Client: How does a binder cover an exposed hydrophobic patch bordered by both acidic and basic side chains? That is the problem at this site on the ethanolamine utilization protein EutM.

The target sequence is: MNQALGLIETRGLVAAIEAADAMVKAARVTFLGRQKVRGGLTAVMVSGDVGAVKAAVDAGSAACQRVGTLVSAHVIPRPADDIAAMMPALPDKKRSRTVTKKRPQRRTKRTGRKKK

The starting minibinder, 66 residues long, is: SPREERIAYLKQMIPTLRTFIGMLEEFLADKEHPENNPKNRRLAKRIKAGSEKRLKAPEAELAALQ

Backbone model:
């Protein structure tokens, strides 16, 4: 049985606490915990039936905006497939700018840029 | 069955409240956290107390159903 996943990302832990409180009060969801995200961001996650998760995320988003900054909110109807793909992309996916070992440091210095 | 569904619901809600309470306890214990000031501590304590109250009936009901 697949359950939906709801995720709210906030700036700061207190906003995440407010979001999580509202989420678990608004609907029959399982609170999965929080995940630290770089830059002082925190994500809180819940799972449950799609309708319950949607209601929870709506309530949590409204609640955290009253006390802090909502960065993102997601509802994923089939978390078994999507969450696995998102987990690698969230923490250190860097695929868009995987500069860490991308190249031998060849500092391009604008190659081909020759003066006359 | 309705009974099995009720048991599944309680088994979902109890860990939810306990995990959420744990997050609140972690915040309250982290006195060095930038947001750990008197106002926010009162908020977290109030939310924690409410969650602890919500946890009592579900735990008793689950024990009775099993």

Consultant: Every structure and binding effect here is a computer prediction, not a measurement. Each design is compared with its parent, the best design so far.

Client: In binder helix 1, Phe20 touches target Ala20, Asp21 and Phe31; Met23 touches target Ile17, Phe31 and Arg34; Leu24 meets target Ile17. What do F20H, M23R and L24H do together?

Consultant: The predicted effect is strongly negative, and no reliable complex emerges. Losing hydrophobic surface probably hurts, though no single mutation can be blamed.

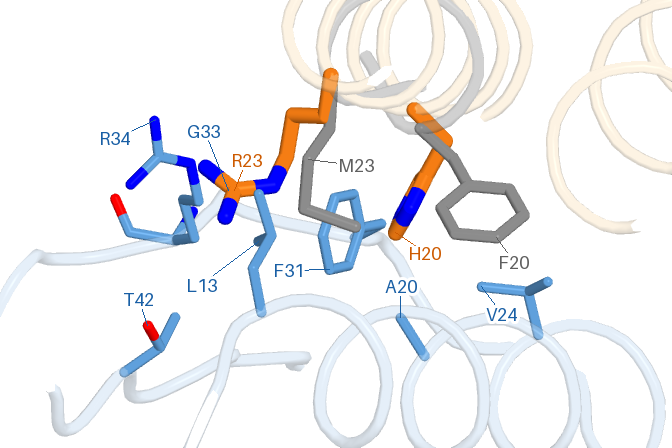
F20H and M23R overlaid on the parent's pose near target Ala20, Phe31 and Arg34, with old side chains gray, new ones orange and target residues blue. The close-ups each come from a single predicted structure, whose polar contacts are dashed; a bond that most other predictions lack is treated as absent in the text.

Client: And M23F alone, at that same contact?

Consultant: It ranks higher and becomes the parent. Phe23 keeps methionine's partners and adds target Leu13 and Ala16, suggesting that the ring covers the patch more fully.

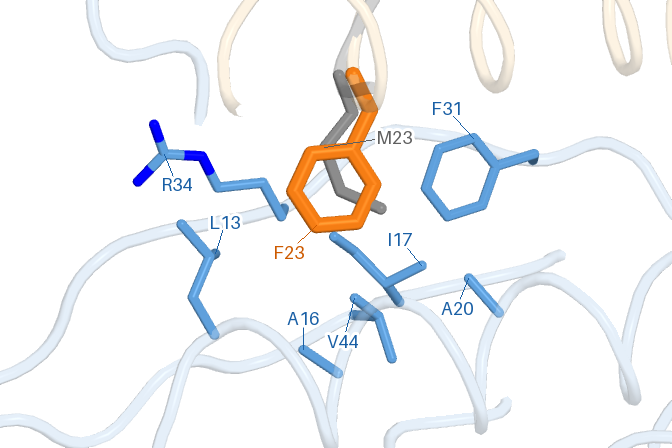
M23F among target Leu13, Ala16, Ile17, Phe31 and Arg34.

Client: Arg54, in binder helix 2, grazes target Val24 and Lys25. What about R54F?

Consultant: It ranks far lower, with no dependable pose. Such light contacts don't explain so large a loss.

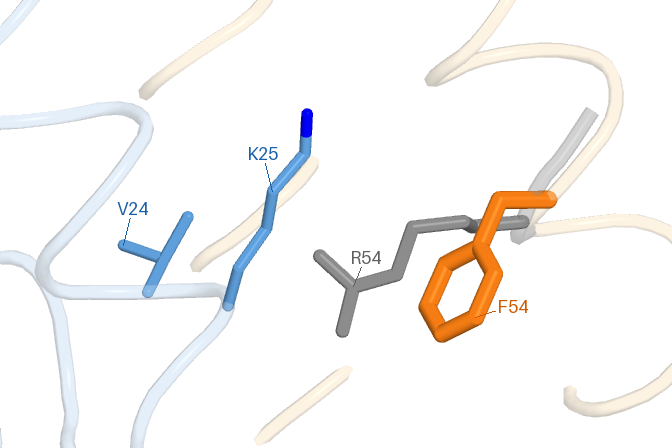
R54F overlaid on the parent's pose beside target Val24 and Lys25.

Client: Binder Phe27 rests against target Leu13, Val14 and Ile17. What if F27L accompanies R54K?

Consultant: The pair is expected to reduce affinity sharply, and its placement is uncertain. Leucine may cover too little surface, but the lysine could also be responsible.

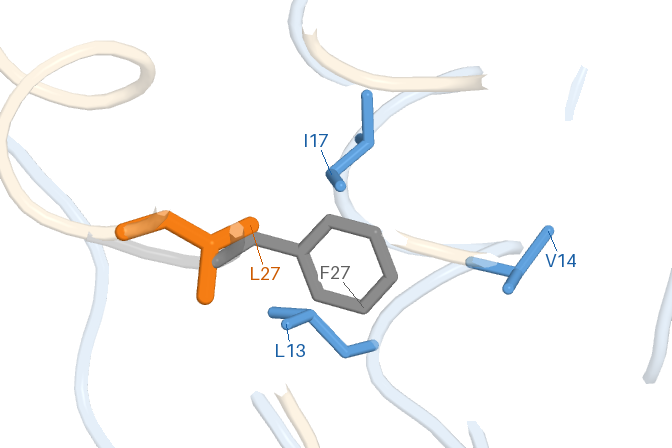
F27L beside target Leu13, Val14 and Ile17.

Client: How does R54L fare, at the edge by target Val24 and Lys25?

Consultant: It is predicted to bind much more weakly, without a clear pose. Taken with R54F, this suggests that the position tolerates hydrophobic side chains poorly.

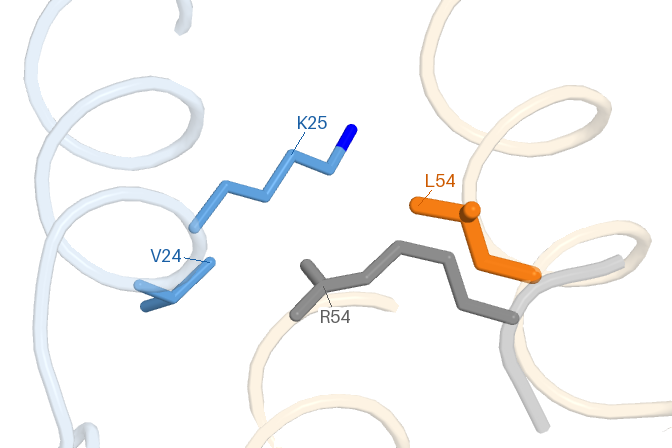
R54L near target Val24 and Lys25.

Client: Binder Thr16 touches target Val24, Thr30 and Phe31 and hydrogen-bonds to the backbone of Val29 and Phe31. What does T16L do?

Consultant: The design ranks far lower and finds no convincing fit. Leucine is bulkier and lacks the hydroxyl, so it probably cannot sit against that backbone as threonine does.

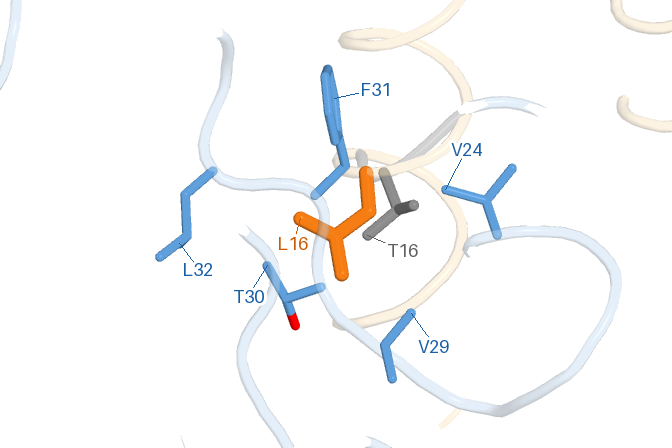
T16L overlaid on the parent's pose near target Val29, Thr30 and Phe31.

Client: And F20N, where the binder's ring meets target Ala20, Asp21 and Phe31?

Consultant: The predicted effect is strongly negative. No trustworthy complex results, plausibly because a small polar amide cannot replace the ring's broad nonpolar face.

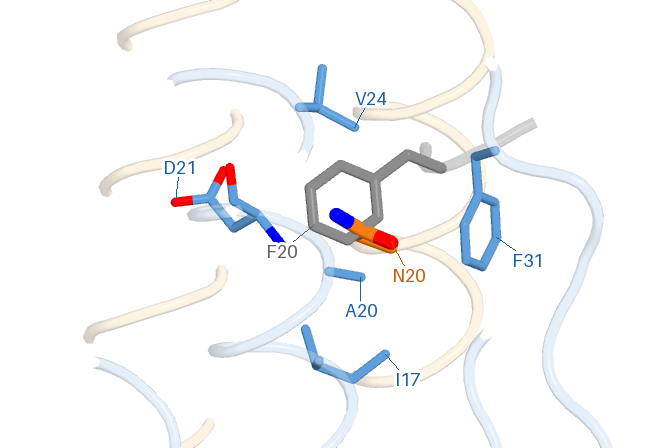
F20N among target Ile17, Ala20, Asp21, Val24 and Phe31.

Client: Binder Met13, Pro15 and Gly50 make no lasting target contact. What comes of M13Q, P15A and G50R?

Consultant: They are expected to enhance affinity, and all three carry forward. Arg50 forms a salt bridge with target Asp21, despite the like charge of target Lys25 nearby. Gln13 and Ala15 stay uninvolved, though removing proline may steady helix 1. The credit can't be divided.

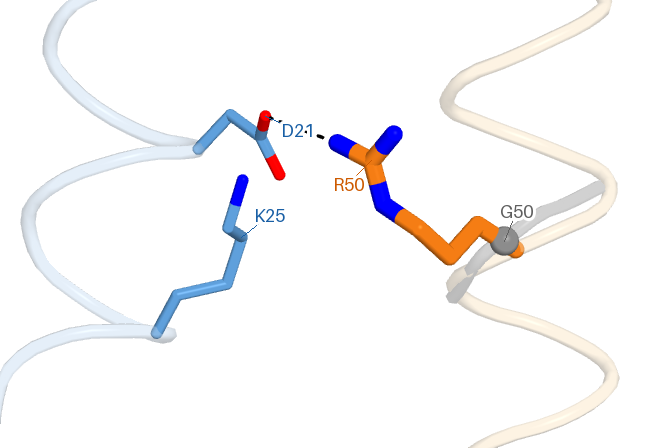
G50R beside target Asp21 and Lys25.

Client: Binder Leu24 touches target Ile17, and binder Asn40 touches target Val14. What about L24R with N40R?

Consultant: That design ranks far lower. Both contacts persist, Arg24 pairs with target Glu18 and Asp21, and Arg40 hydrogen-bonds to the target's Val67 backbone. However, binder Gln12 loses target Thr30, and binder Thr16 loses target Phe31. The new bonds may come at the cost of shifting helix 1.

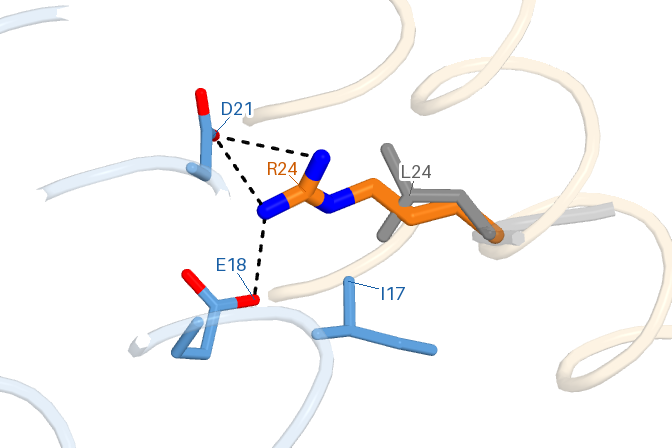
L24R near target Ile17, Glu18 and Asp21, with the parent overlaid on the new pose.

Client: Glu35, in the binder's loop, lies against target Gly12, Leu13 and Val14, hydrogen-bonding to the backbone of the latter two. What does E35Q do?

Consultant: It is predicted to bind far more weakly, with no settled pose. Backbone NH groups at the start of a helix favor a negative partner, so losing the charge is a likely cause.

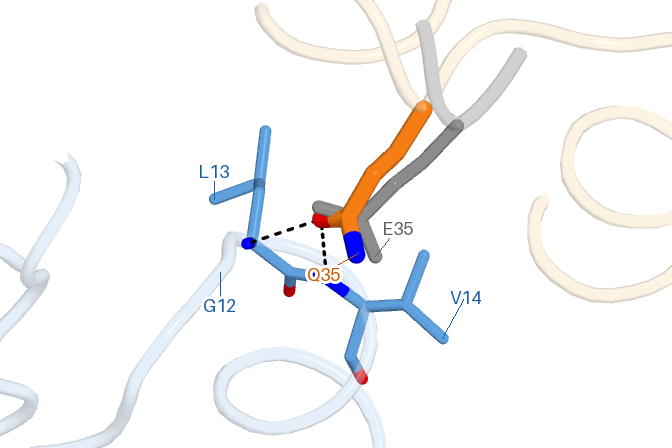
E35Q beside target Gly12, Leu13 and Val14.

Client: And E35D, against that same backbone?

Consultant: The predicted effect is also strongly negative. Asp35 still touches target Val14 but hydrogen-bonds only to Leu13, and binder Phe27 loses target Val14. Reach appears to matter alongside charge.

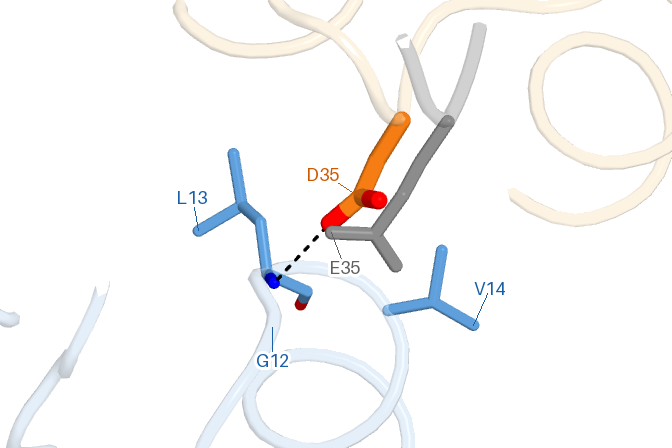
E35D beside target Gly12, Leu13 and Val14.

Client: Ser51, in binder helix 2, has no regular target partner. How does S51V fare?

Consultant: It ranks higher and is the new parent. Val51 only brushes target Asp21, but binder Phe20 gains target Ile17, and binder Leu43 gains target Val14 and Val67. Binder Gln12 and Thr16 lose contacts, including the hydrogen bond to target Phe31. Valine may act indirectly, by adjusting how the helices sit.

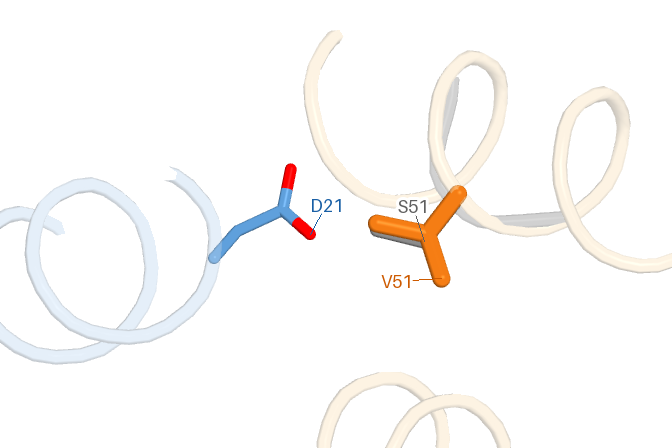
S51V near target Asp21, with the parent overlaid on the new pose.

Client: Binder Thr19 skims target Phe31. What about T19I?

Consultant: Predicted binding is essentially unchanged, so the parent stays. Isoleucine makes the same glancing contact, probably burying little extra surface.

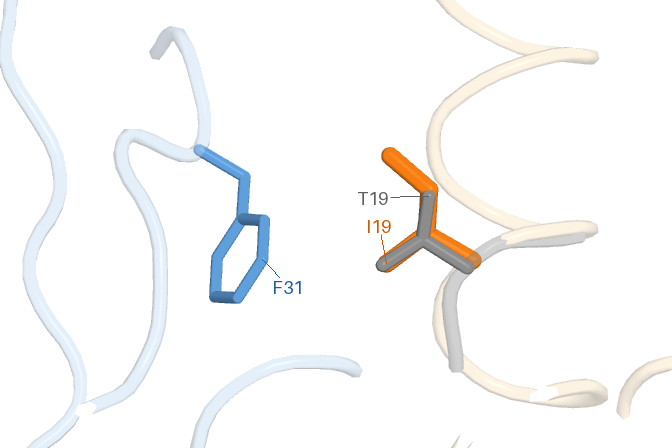
T19I beside target Phe31.

Client: Binder Phe23 now touches target Ile17, Phe31 and Arg34, while binder Leu43 covers target Val14 and Val67. What do F23L and L43P do?

Consultant: The design ranks about level, and neither is kept. Leu23 trades target Phe31 for Leu13, and Pro43 retains both valines. Preserved hydrophobic contact may explain this, although proline usually strains a helix.

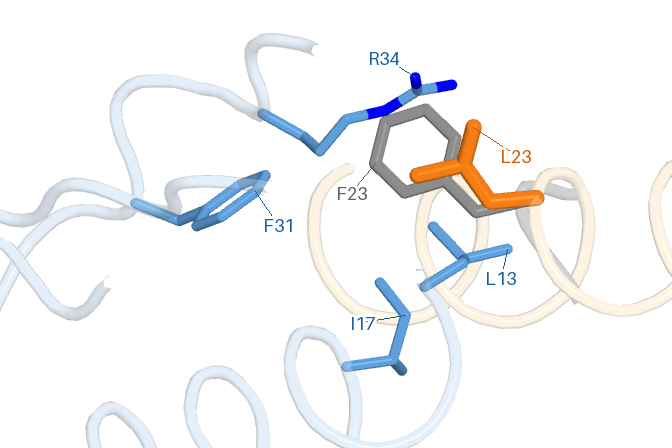
F23L among target Leu13, Ile17, Phe31 and Arg34.

Client: Binder Arg50 now forms salt bridges with target Glu18 and Asp21. What happens with R50N?

Consultant: It is expected to reduce affinity. Asn50 has no lasting partner, and helix 2 loses contacts with target Val14 and Val67, though helix 1 gains some elsewhere. The salt bridges seem to help hold helix 2 in place.

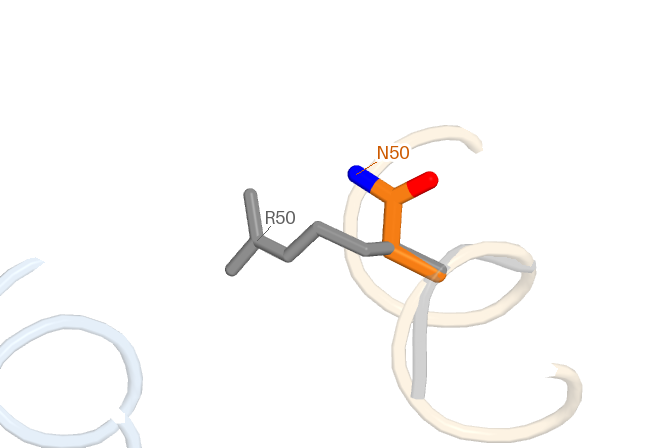
R50N, with the parent overlaid on the new pose and no target residue close enough to draw.

Client: In this parent, binder Glu35 only grazes target Arg11 and Gly12. How does E35Q fare here?

Consultant: It again ranks far lower. Gln35 lightly meets target Gly12, Leu13 and Val14. These contacts don't explain the drop, though lost attraction to target Arg11 might contribute.

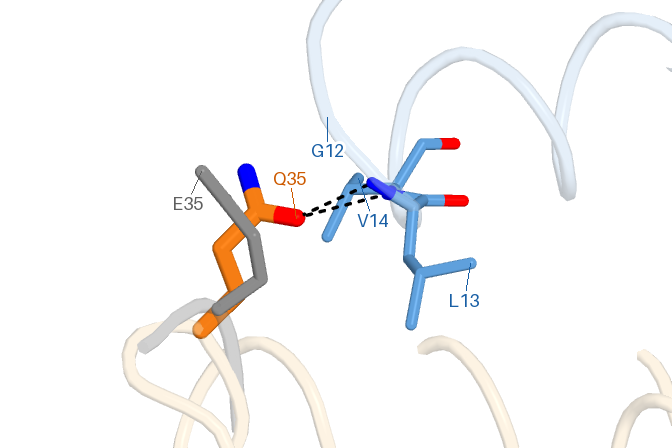
E35Q near target Gly12, Leu13 and Val14, with the parent overlaid on the new pose.

Client: Binder Asn40 brushes target Val14, Arg50 pairs with both target acids, and Arg54 now pairs with target Asp21 and touches Lys25. What about N40F, R50S and R54H?

Consultant: The predicted effect is strongly negative, leaving no credible pose. Losing both arginines' salt bridges is a plausible cause, but Phe40 may share the blame.

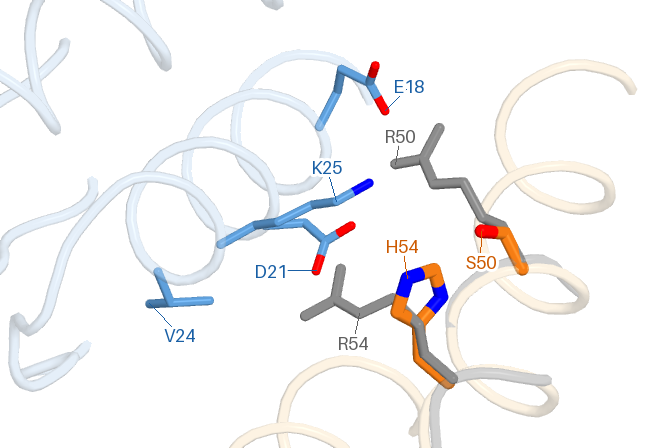
R54H and R50S overlaid on the parent's pose near target Glu18, Asp21 and Lys25.

Client: His33, in the binder's loop, has no stable target contact. What if H33D comes with R54N, replacing that partner of target Asp21?

Consultant: This design is predicted to bind more tightly and becomes the parent. Asp33 just reaches target Lys36, Asn54 skims target Lys25, and binder Lys39 gains a hydrogen bond to the target's Val67 backbone. Less positive charge near the target's lysines may help, though neither mutation is isolated.

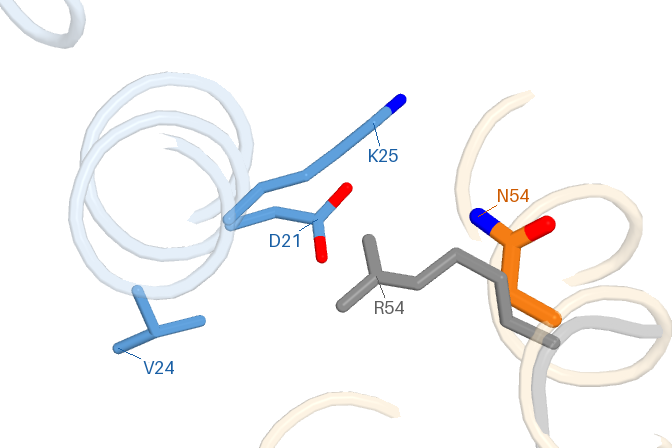
R54N beside target Asp21, Val24 and Lys25.

Client: Binder Tyr9 touches target Arg28; Phe20 spans target Ile17, Ala20, Asp21, Val24 and Phe31; Arg50 pairs with target Glu18 and Asp21. What do Y9F, F20M and R50K do?

Consultant: Together they rank lower. All three keep their partners, but binder Lys39 loses its hydrogen bond. The contacts don't reveal which mutation is responsible.

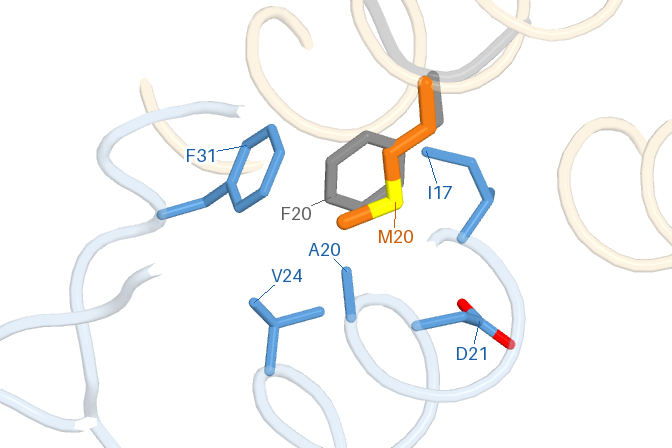
F20M among target Ile17, Ala20, Val24 and Phe31, with the parent overlaid on the new pose.

Client: Which design is best overall?

Consultant: The one carrying M13Q, P15A, M23F, H33D, G50R, S51V and R54N. It ranks far higher than the start, and its interface is predicted with confidence.

Its sequence is: SPREERIAYLKQQIATLRTFIGFLEEFLADKEDPENNPKNRRLAKRIKARVEKNLKAPEAELAALQ

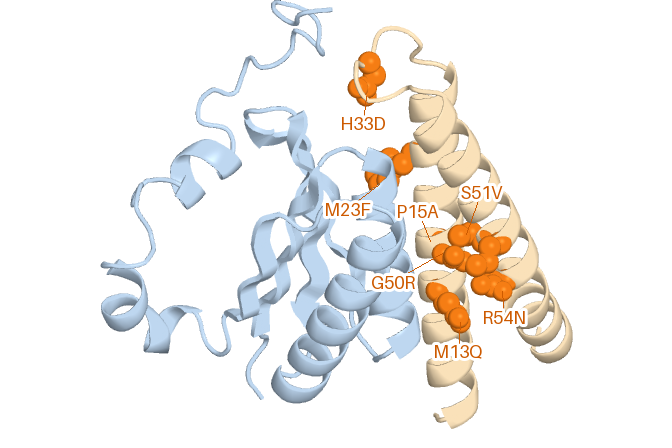
The whole final complex, with the target pale blue, the binder pale orange and side chains that differ from the start as orange spheres.

Client: So what does this target want from a binder?

Consultant: The predictions favor a hydrophobic face, here Phe20, Phe23, Leu24 and Phe27, over target Leu13, Val14, Ile17 and Phe31, with binder Leu43 extending it to target Val67. Around it they favor complementary charges: Arg50 against target Glu18 and Asp21, and Glu35 by the start of the target's helix. The binder's Glu26 also pairs with target Arg34, though no design varies it.

On the binder, they also prefer threonine over leucine at 16 and valine over serine at 51. They argue against polar residues in the hydrophobic face, hydrophobic ones at 54, and shortening or neutralizing Glu35.